The target is a phosphoesterase from Negativicutes, or possibly one domain of that enzyme. Its binding site lay along a β-strand near the C-terminus and took in neighbouring strands and loops.

Target sequence: MIIGVMSDSHGDYQAIEKAVKKIGVVDLWLHAGDCCTDAEFLKTLTGIQTIAVAGNCDWPNPQAEVDEFIEADGLKLWLTHGHRYEVKLNTHLLVDSAKQQAVNIAIYGHTHILENRHYGDVLVLNPGSVARPYFGAPSFMKLRIEKQVVTVEVLFLP

Starting minibinder, 88 residues: QRFLRRVLQFRGRVSEADLELFRSVDRAGILRFLRRRLPEHAPLLRDEAALQHIVVISPEDGSTYVSVQVYREADPDDDSEPVRVRED

A model of the two together, with the target as the first chain:
């Protein structure tokens, strides 16, 4: 399964279009929030299933949960924006929650800062901002999950 | 029966041919790659079926991160710890 992951697009549809062109074919999109309406654009643009969560800049929407869980080839993925876990301070609360929920991969946003690190058994990913990175170039991720193998490609927009 | 989990981790340059082993899920190739890169852990790397939760993170800057969980029969007093090899 090939999964595109982006976050914090903040209404920059041109950034979304560039990311879609660069990533190629995916089976599923994940959008970690800010804003979930950008995920609707992404779904319309690509025709690909898109799962999004509400960020701090979203007004709560019945169709956008604060947490989503995806199973891919026996691995459990947790998608959340992170604003409820103080991730701008550090990732301790997020990691503790991921361990309590027994997820294999935690995907969050909010900080606009790339992260790809293990905390014990949990792989913690932040794709950064596809539109407004705190550091460096706009970024997003391509995940490949098959037979207990997770490949994470970190992609950048020029 | 308990299984001991070991986590083998390293960061460094990985060729496109070796990255393709992970993308194609060539478990025998992955096992050979790990034995070459982590020869001190060869006793843990005998059986491709024991390789679990294989993670490869390949940023465009060429700094590739690899993490592999290896499961074997557990010693009740032994703890799982990450093992890191750097090739900076």
């Amino acid at each position: 399964m090939i999964i595109g992951v982006m976050s914090d697009s903040h209404g920059d549809y041109q950034a979304i279009e560039k990311a879609v062109k660069k990533i190629g074919v995916v089976d599923l999109w994940l959008h970690a929030g800010d804003c979930c309406t950008d995920a609707e654009f992404l779904k319309t643009l690509t025709g690909i299933q898109t799962i999004a969560v509400a960020g701090n800049c979203d007004w709560p929407n019945p169709q956008a949960e604060v947490d989503e869980f995806i199973e891919a080839d026996g691995l459990k993925l947790w998608l959340t924006h992170g604003h409820r876990y103080e991730v701008k301070l550090n990732t301790h609360l997020l990691v503790d929650s991921a361990k309590q929920q027994a997820v294999n991969i935690a995907i969050y946003g909010h900080t606009h800062i790339l992260e790809n690190r293990h905390y014990g058994d949990v792989l913690v990913l932040n794709p950064g901002s596809v539109a407004r990175p705190y550091f460096g170039a706009p970024s997003f991720m391509k995940l490949r999950i098959e037979k207990q193998v997770v490949t994470v490609e970190v992609l950048f927009l020029p | 029966q308990r299984f001991l989990r070991r986590v083998l981790q390293f960061r460094g340059r990985v060729s496109e041919a070796d990255l393709e082993l992970f993308r194609s899920v060539d478990r025998a190739g992955i096992l050979r790659f790990l034995r070459r890169r982590l020869p001190e852990h060869a006793p843990l790397l005998r059986d491709e079926a024991a390789l679990q939760h294989i993670v490869v993170i390949s940023p465009e800057d060429g700094s590739t991160y690899v993490s592999v969980q290896v499961y074997r029969e557990a010693d009740p007093d032994d703890d799982s710890e990450p093992v890191r090899v750097r090739e900076d």

The structures and outcomes below are a model's predictions, plausible but untested by experiment. At the start, the binder's second strand paired backbone to backbone with target Gln148, Val150 and Val152.

The first variant carried p.His53Leu, replacing a second-strand histidine that hydrogen-bonded to target Gln148. It came out far ahead in the prediction and became the best design so far. The pose shifted, and Leu53 took over from binder Ile54, pairing with the backbone of target Gln148 and Val150 and packing against Val149. Leucine probably suited this hydrophobic spot and favoured the new strand alignment.

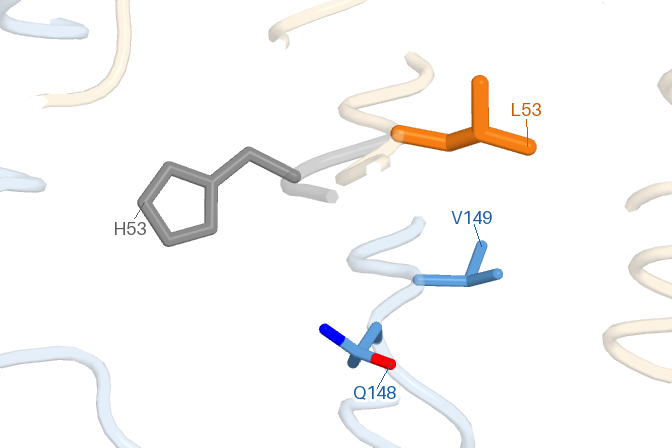
The p.His53Leu swap by target Gln148 and Val149, with the old binder overlaid on the new pose (old side chain gray, new orange, target blue). Dashes in these pictures mark polar contacts in a single prediction; only those that persist from model to model count as bonds in the text.

Building on Leu53, the next variant combined p.Ile54Thr and p.Ile57Thr. Ile54 rested on target Val150, while Ile57 paired with target Val152 and Val154 and lay against Glu153. The variant came out far behind in the prediction, with no reliable placement on the target. Threonine keeps isoleucine's branching but is smaller and polar, so lost hydrophobic surface at either position may have been responsible.

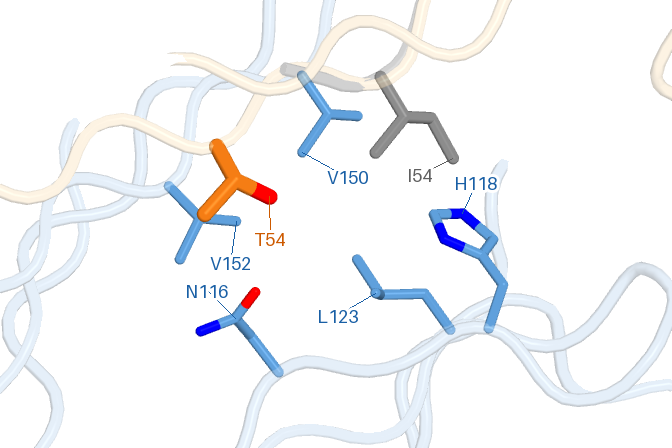
The p.Ile54Thr swap near target Leu123 and Val150, overlaid on the earlier pose.

The swaps p.Arg5Gln and p.Leu51Ile altered a first-strand arginine that grazed target Asp121 and a loop leucine that grazed target Gln148. Together they finished far behind, and the model could not settle on a pose. Such marginal contacts did not explain the loss.

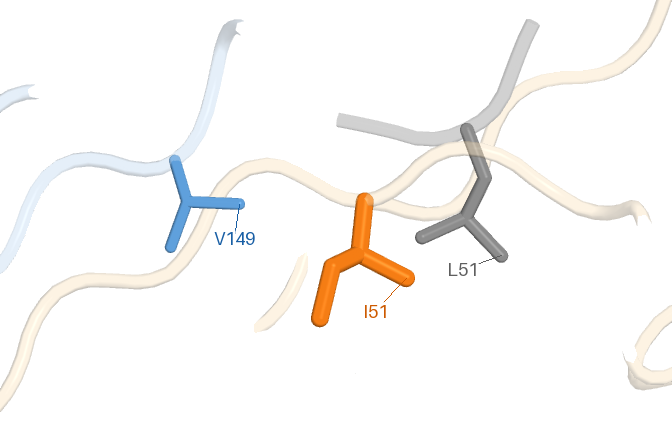
The p.Leu51Ile swap near target Val149.

Next, p.Leu53His was joined with p.Gln69Asp. Leu53 held the strand pairing beside target Val149, and Gln69, in the third strand, packed against target His118. The prediction put this variant far behind, without a dependable pose. Restoring histidine plausibly undid the earlier gain, although the aspartate may have contributed.

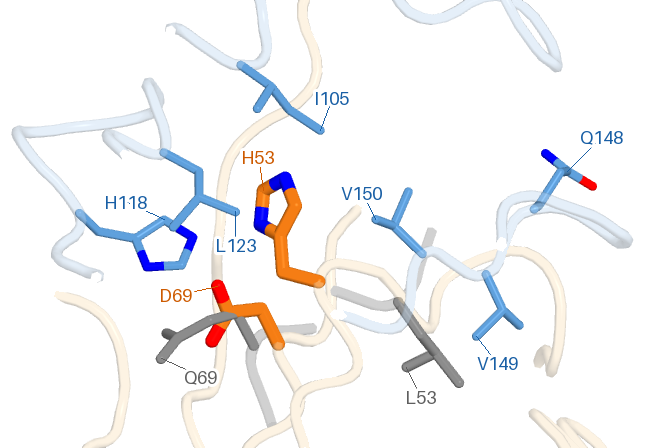
The p.Leu53His and p.Gln69Asp swaps near target Val149 and His118, overlaid on the earlier pose.

In another pairing, p.Phe22Tyr changed a first-helix residue that brushed target Thr151, and p.Ile54Ser changed the side chain on target Val150. This variant fell far behind and could not be docked with confidence. Serine would leave Val150 poorly covered, but the tyrosine's new hydroxyl could also have been at fault.

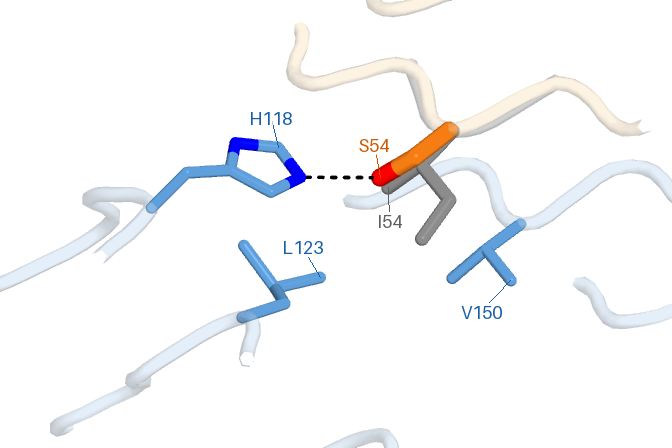
The p.Ile54Ser swap near target His118, Leu123 and Val150.

The single swap p.Arg27Asp reversed a charge in the second helix. Arg27 hydrogen-bonded to the backbone of target Lys147 and Gln148 and packed on Val149. The result was far behind in the prediction, with the pose left uncertain. Aspartate is short and cannot donate side-chain hydrogen bonds to backbone carbonyls, and nearby target Glu146 may have repelled it.

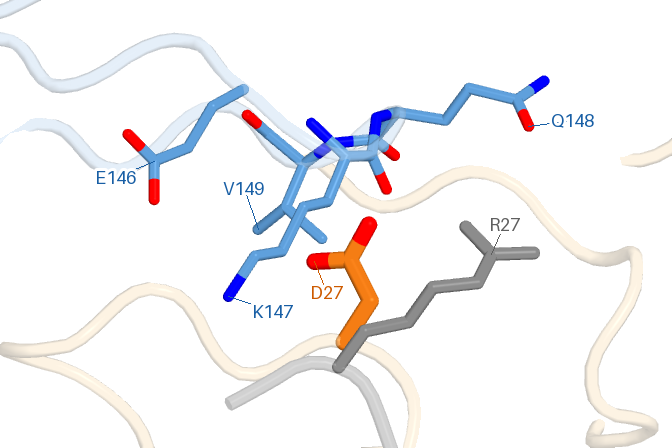
The p.Arg27Asp swap by target Glu146 to Val149, overlaid on the earlier pose.

With p.Val56Phe, an aromatic ring replaced a strand valine nestled against target Asn116 and Val152. The variant came out far behind. Phe56 kept those contacts and reached target Val154, while binder Ile54 gained packing on target Leu123. The added contacts did not account for the decline, though the ring may have been too bulky to sit comfortably.

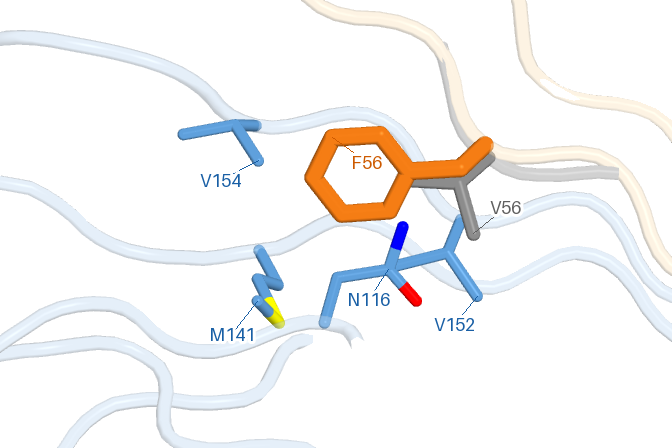
The p.Val56Phe swap among target Asn116, Val152 and Val154.

The swap p.Ile57Lys put a positive charge where isoleucine had paired with the target strand and lain against its Glu153. In the prediction it trailed far behind, and no convincing complex emerged. Although lysine might have formed a salt bridge, the position seemed to prefer a branched hydrophobic residue that supports a strand, in keeping with the threonine variant.

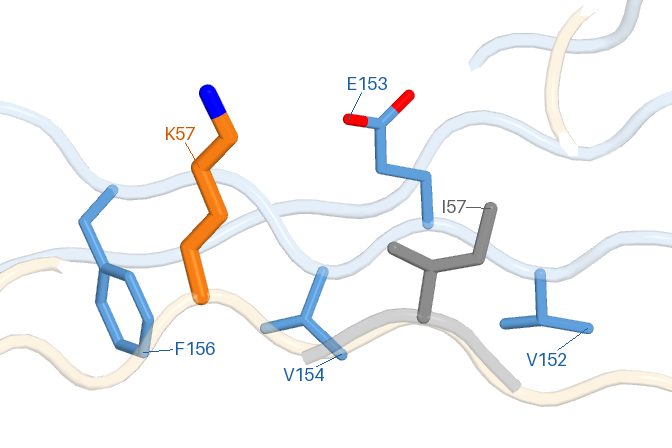
The p.Ile57Lys swap beside target Glu153, overlaid on the earlier pose.

At the centre of the paired strand, p.Val55Trp replaced a valine that bonded to the backbone of target Val150 and Val152 and packed on Thr151. This variant landed far behind, lacking a trustworthy pose. The large indole probably could not fit while the backbones stayed close enough to pair.

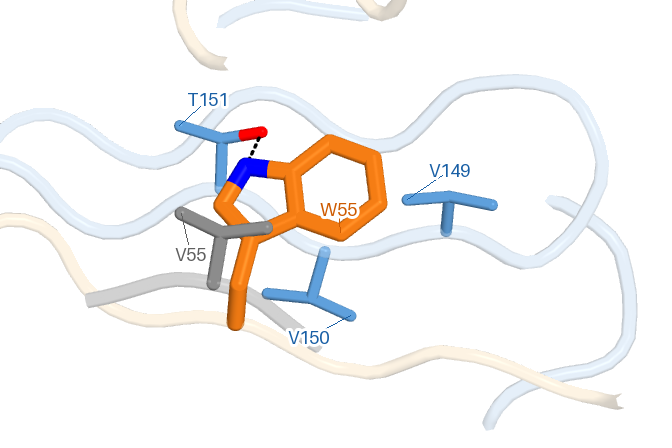
The p.Val55Trp swap opposite target Val149, Val150 and Thr151.

The next variant carried only p.Ile54Pro, at the residue packed against target Val150. It came out far behind, with its placement unresolved. Proline lacks an amide hydrogen and restricts the backbone, so it probably distorted the strand as well as removing isoleucine's packing.

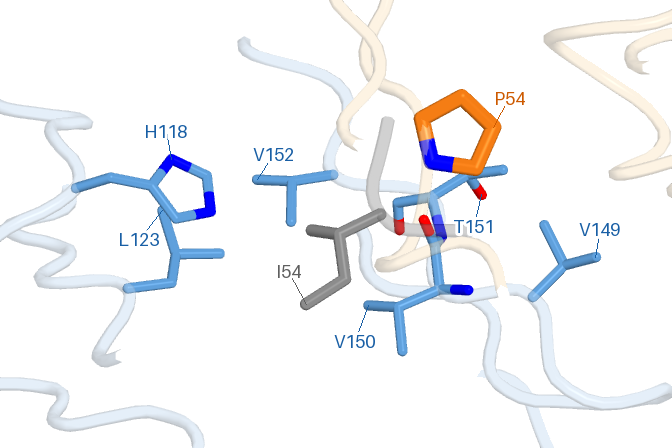
The p.Ile54Pro swap opposite target Val150, overlaid on the earlier pose.

The swaps p.Val25Pro and p.Ser67Asn came together. Val25, in a loop, packed against target Arg144, Glu146 and Val149, whereas Ser67, in the third strand, had no lasting target contact. The prediction placed the pair far ahead, and both were carried forward in the best design so far. Pro25 kept the packing on Glu146 and Val149, and Asn67 made no consistent contact. Binder Arg27 traded its hydrogen bonds to the target backbone for packing on Gln148. Proline may have stiffened the loop in a useful shape, but neither swap was tested alone.

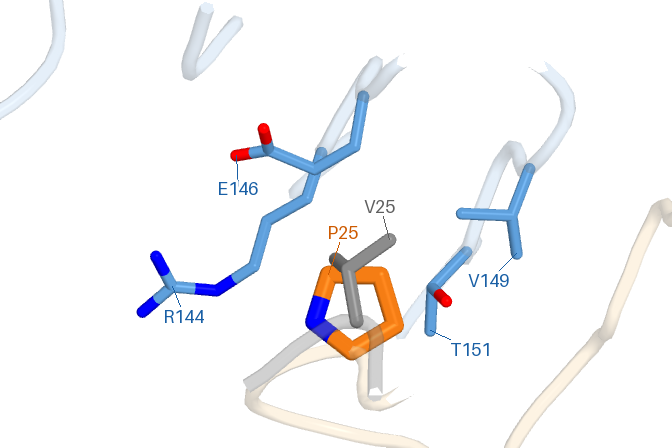
The p.Val25Pro swap near target Arg144, Glu146 and Val149.

On this background, p.Gln52Met was combined with p.Ile54Leu. Gln52 packed on target Leu75 and Gln148 and hydrogen-bonded to the latter's backbone, while Ile54 touched target Ile105 and Val150. The variant came out far behind. Met52 kept the packing but not the hydrogen bond, and binder Leu51 lost its own bond to Gln148. Leu54 stayed on Val150 but met Leu123 in place of Ile105. Either the missing polar anchors or leucine's weaker preference for strands could have been the cause.

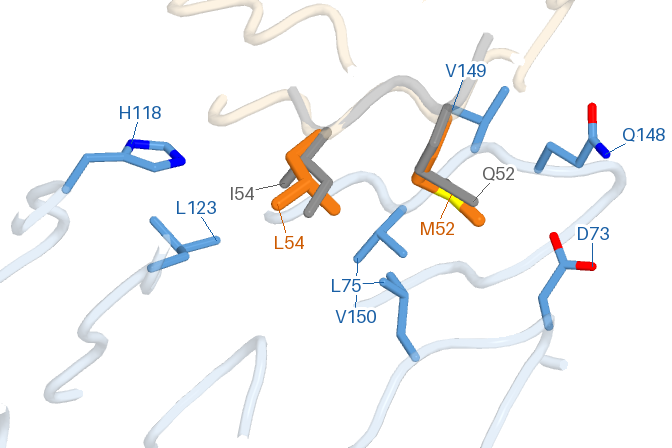
The p.Gln52Met and p.Ile54Leu swaps near target Leu75, Leu123, Gln148 and Val150.

The swaps p.Arg23Gln and p.Tyr71Leu affected opposite flanks of the strand. Arg23 formed a salt bridge with target Glu153 and a backbone hydrogen bond to target Arg144. Tyr71 hydrogen-bonded to target His118 and packed on Asp121. This combination dropped far behind, and the model found no firm pose. Losing the charge pair, the tyrosine's ring and hydroxyl, or both offered a likely explanation.

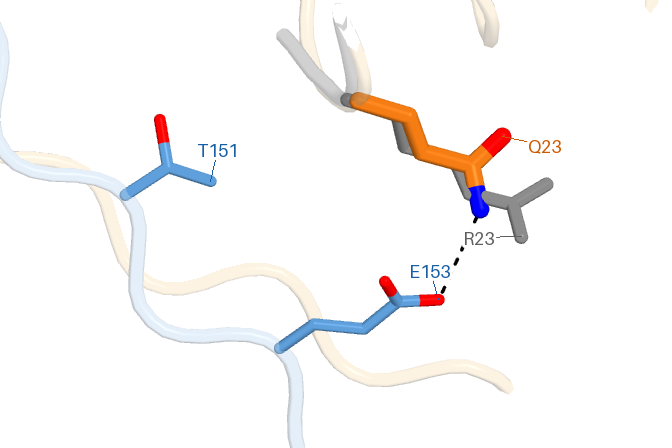
The p.Arg23Gln swap near target Thr151 and Glu153.

Near the end of the second strand, p.Ser58Leu enlarged a residue that only skimmed target Asn116 and Val154. It came out about level in the prediction and was not kept. Leu58 packed on Val154, but binder Pro59 lost its contact there, so the changes may have cancelled.

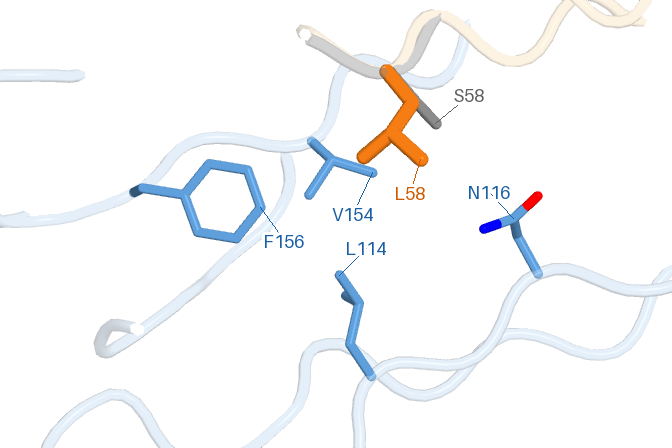
The p.Ser58Leu swap near target Asn116, Val154 and Phe156.

The swap p.Gln69Gly removed the side chain that packed against target His118. This variant came out ahead in the prediction and was kept. Gly69 hardly reached His118, and binder Arg5 lost a salt bridge to target Asp121. However, the binder's N-terminus gained contacts: Gln1 packed on target Lys76 and bonded to the backbone of Ala102, and Arg2 paired with target Gly74. The freed space may have let the binder settle differently, though the link was indirect.

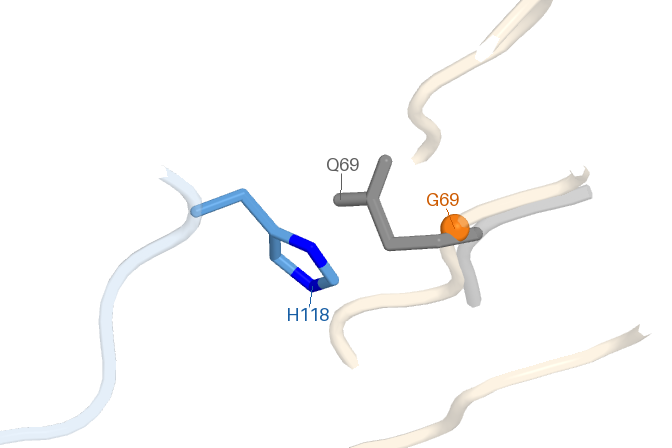
The p.Gln69Gly swap beside target His118.

That variant was the best overall. With p.Val25Pro, p.His53Leu, p.Ser67Asn and p.Gln69Gly, it stood far ahead of the start and had a confidently predicted interface.

Final sequence: QRFLRRVLQFRGRVSEADLELFRSPDRAGILRFLRRRLPEHAPLLRDEAALQLIVVISPEDGSTYVNVGVYREADPDDDSEPVRVRED

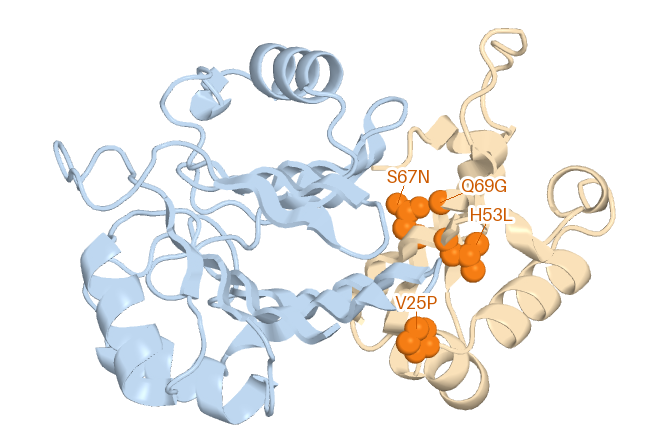
The final complex, with the target pale blue, the binder pale orange and the changed side chains as orange spheres.

For this target, the predictions favoured a binder strand paired along target Gln148 to Val154. Binder Leu53, Val55 and Ile57 supplied the backbone bonds and hydrophobic packing, while Ile54 and Val56 covered target Val150 and Val152. Modest aliphatic side chains suited this stretch, whereas large aromatics at 55 or 56, proline at 54 and lysine at 57 fared badly. Small polar replacements also looked unfavourable, though they were tried only in combinations.

Around the strand, the predictions favoured arginine over aspartate at binder position 27, glycine over glutamine at 69, and loop Pro25 together with Asn67. Less certainly, they supported keeping binder Gln52 by target Gln148, binder Arg23 opposite target Glu153, and binder Tyr71 against target His118. Extra bulk at binder position 58 brought no predicted benefit.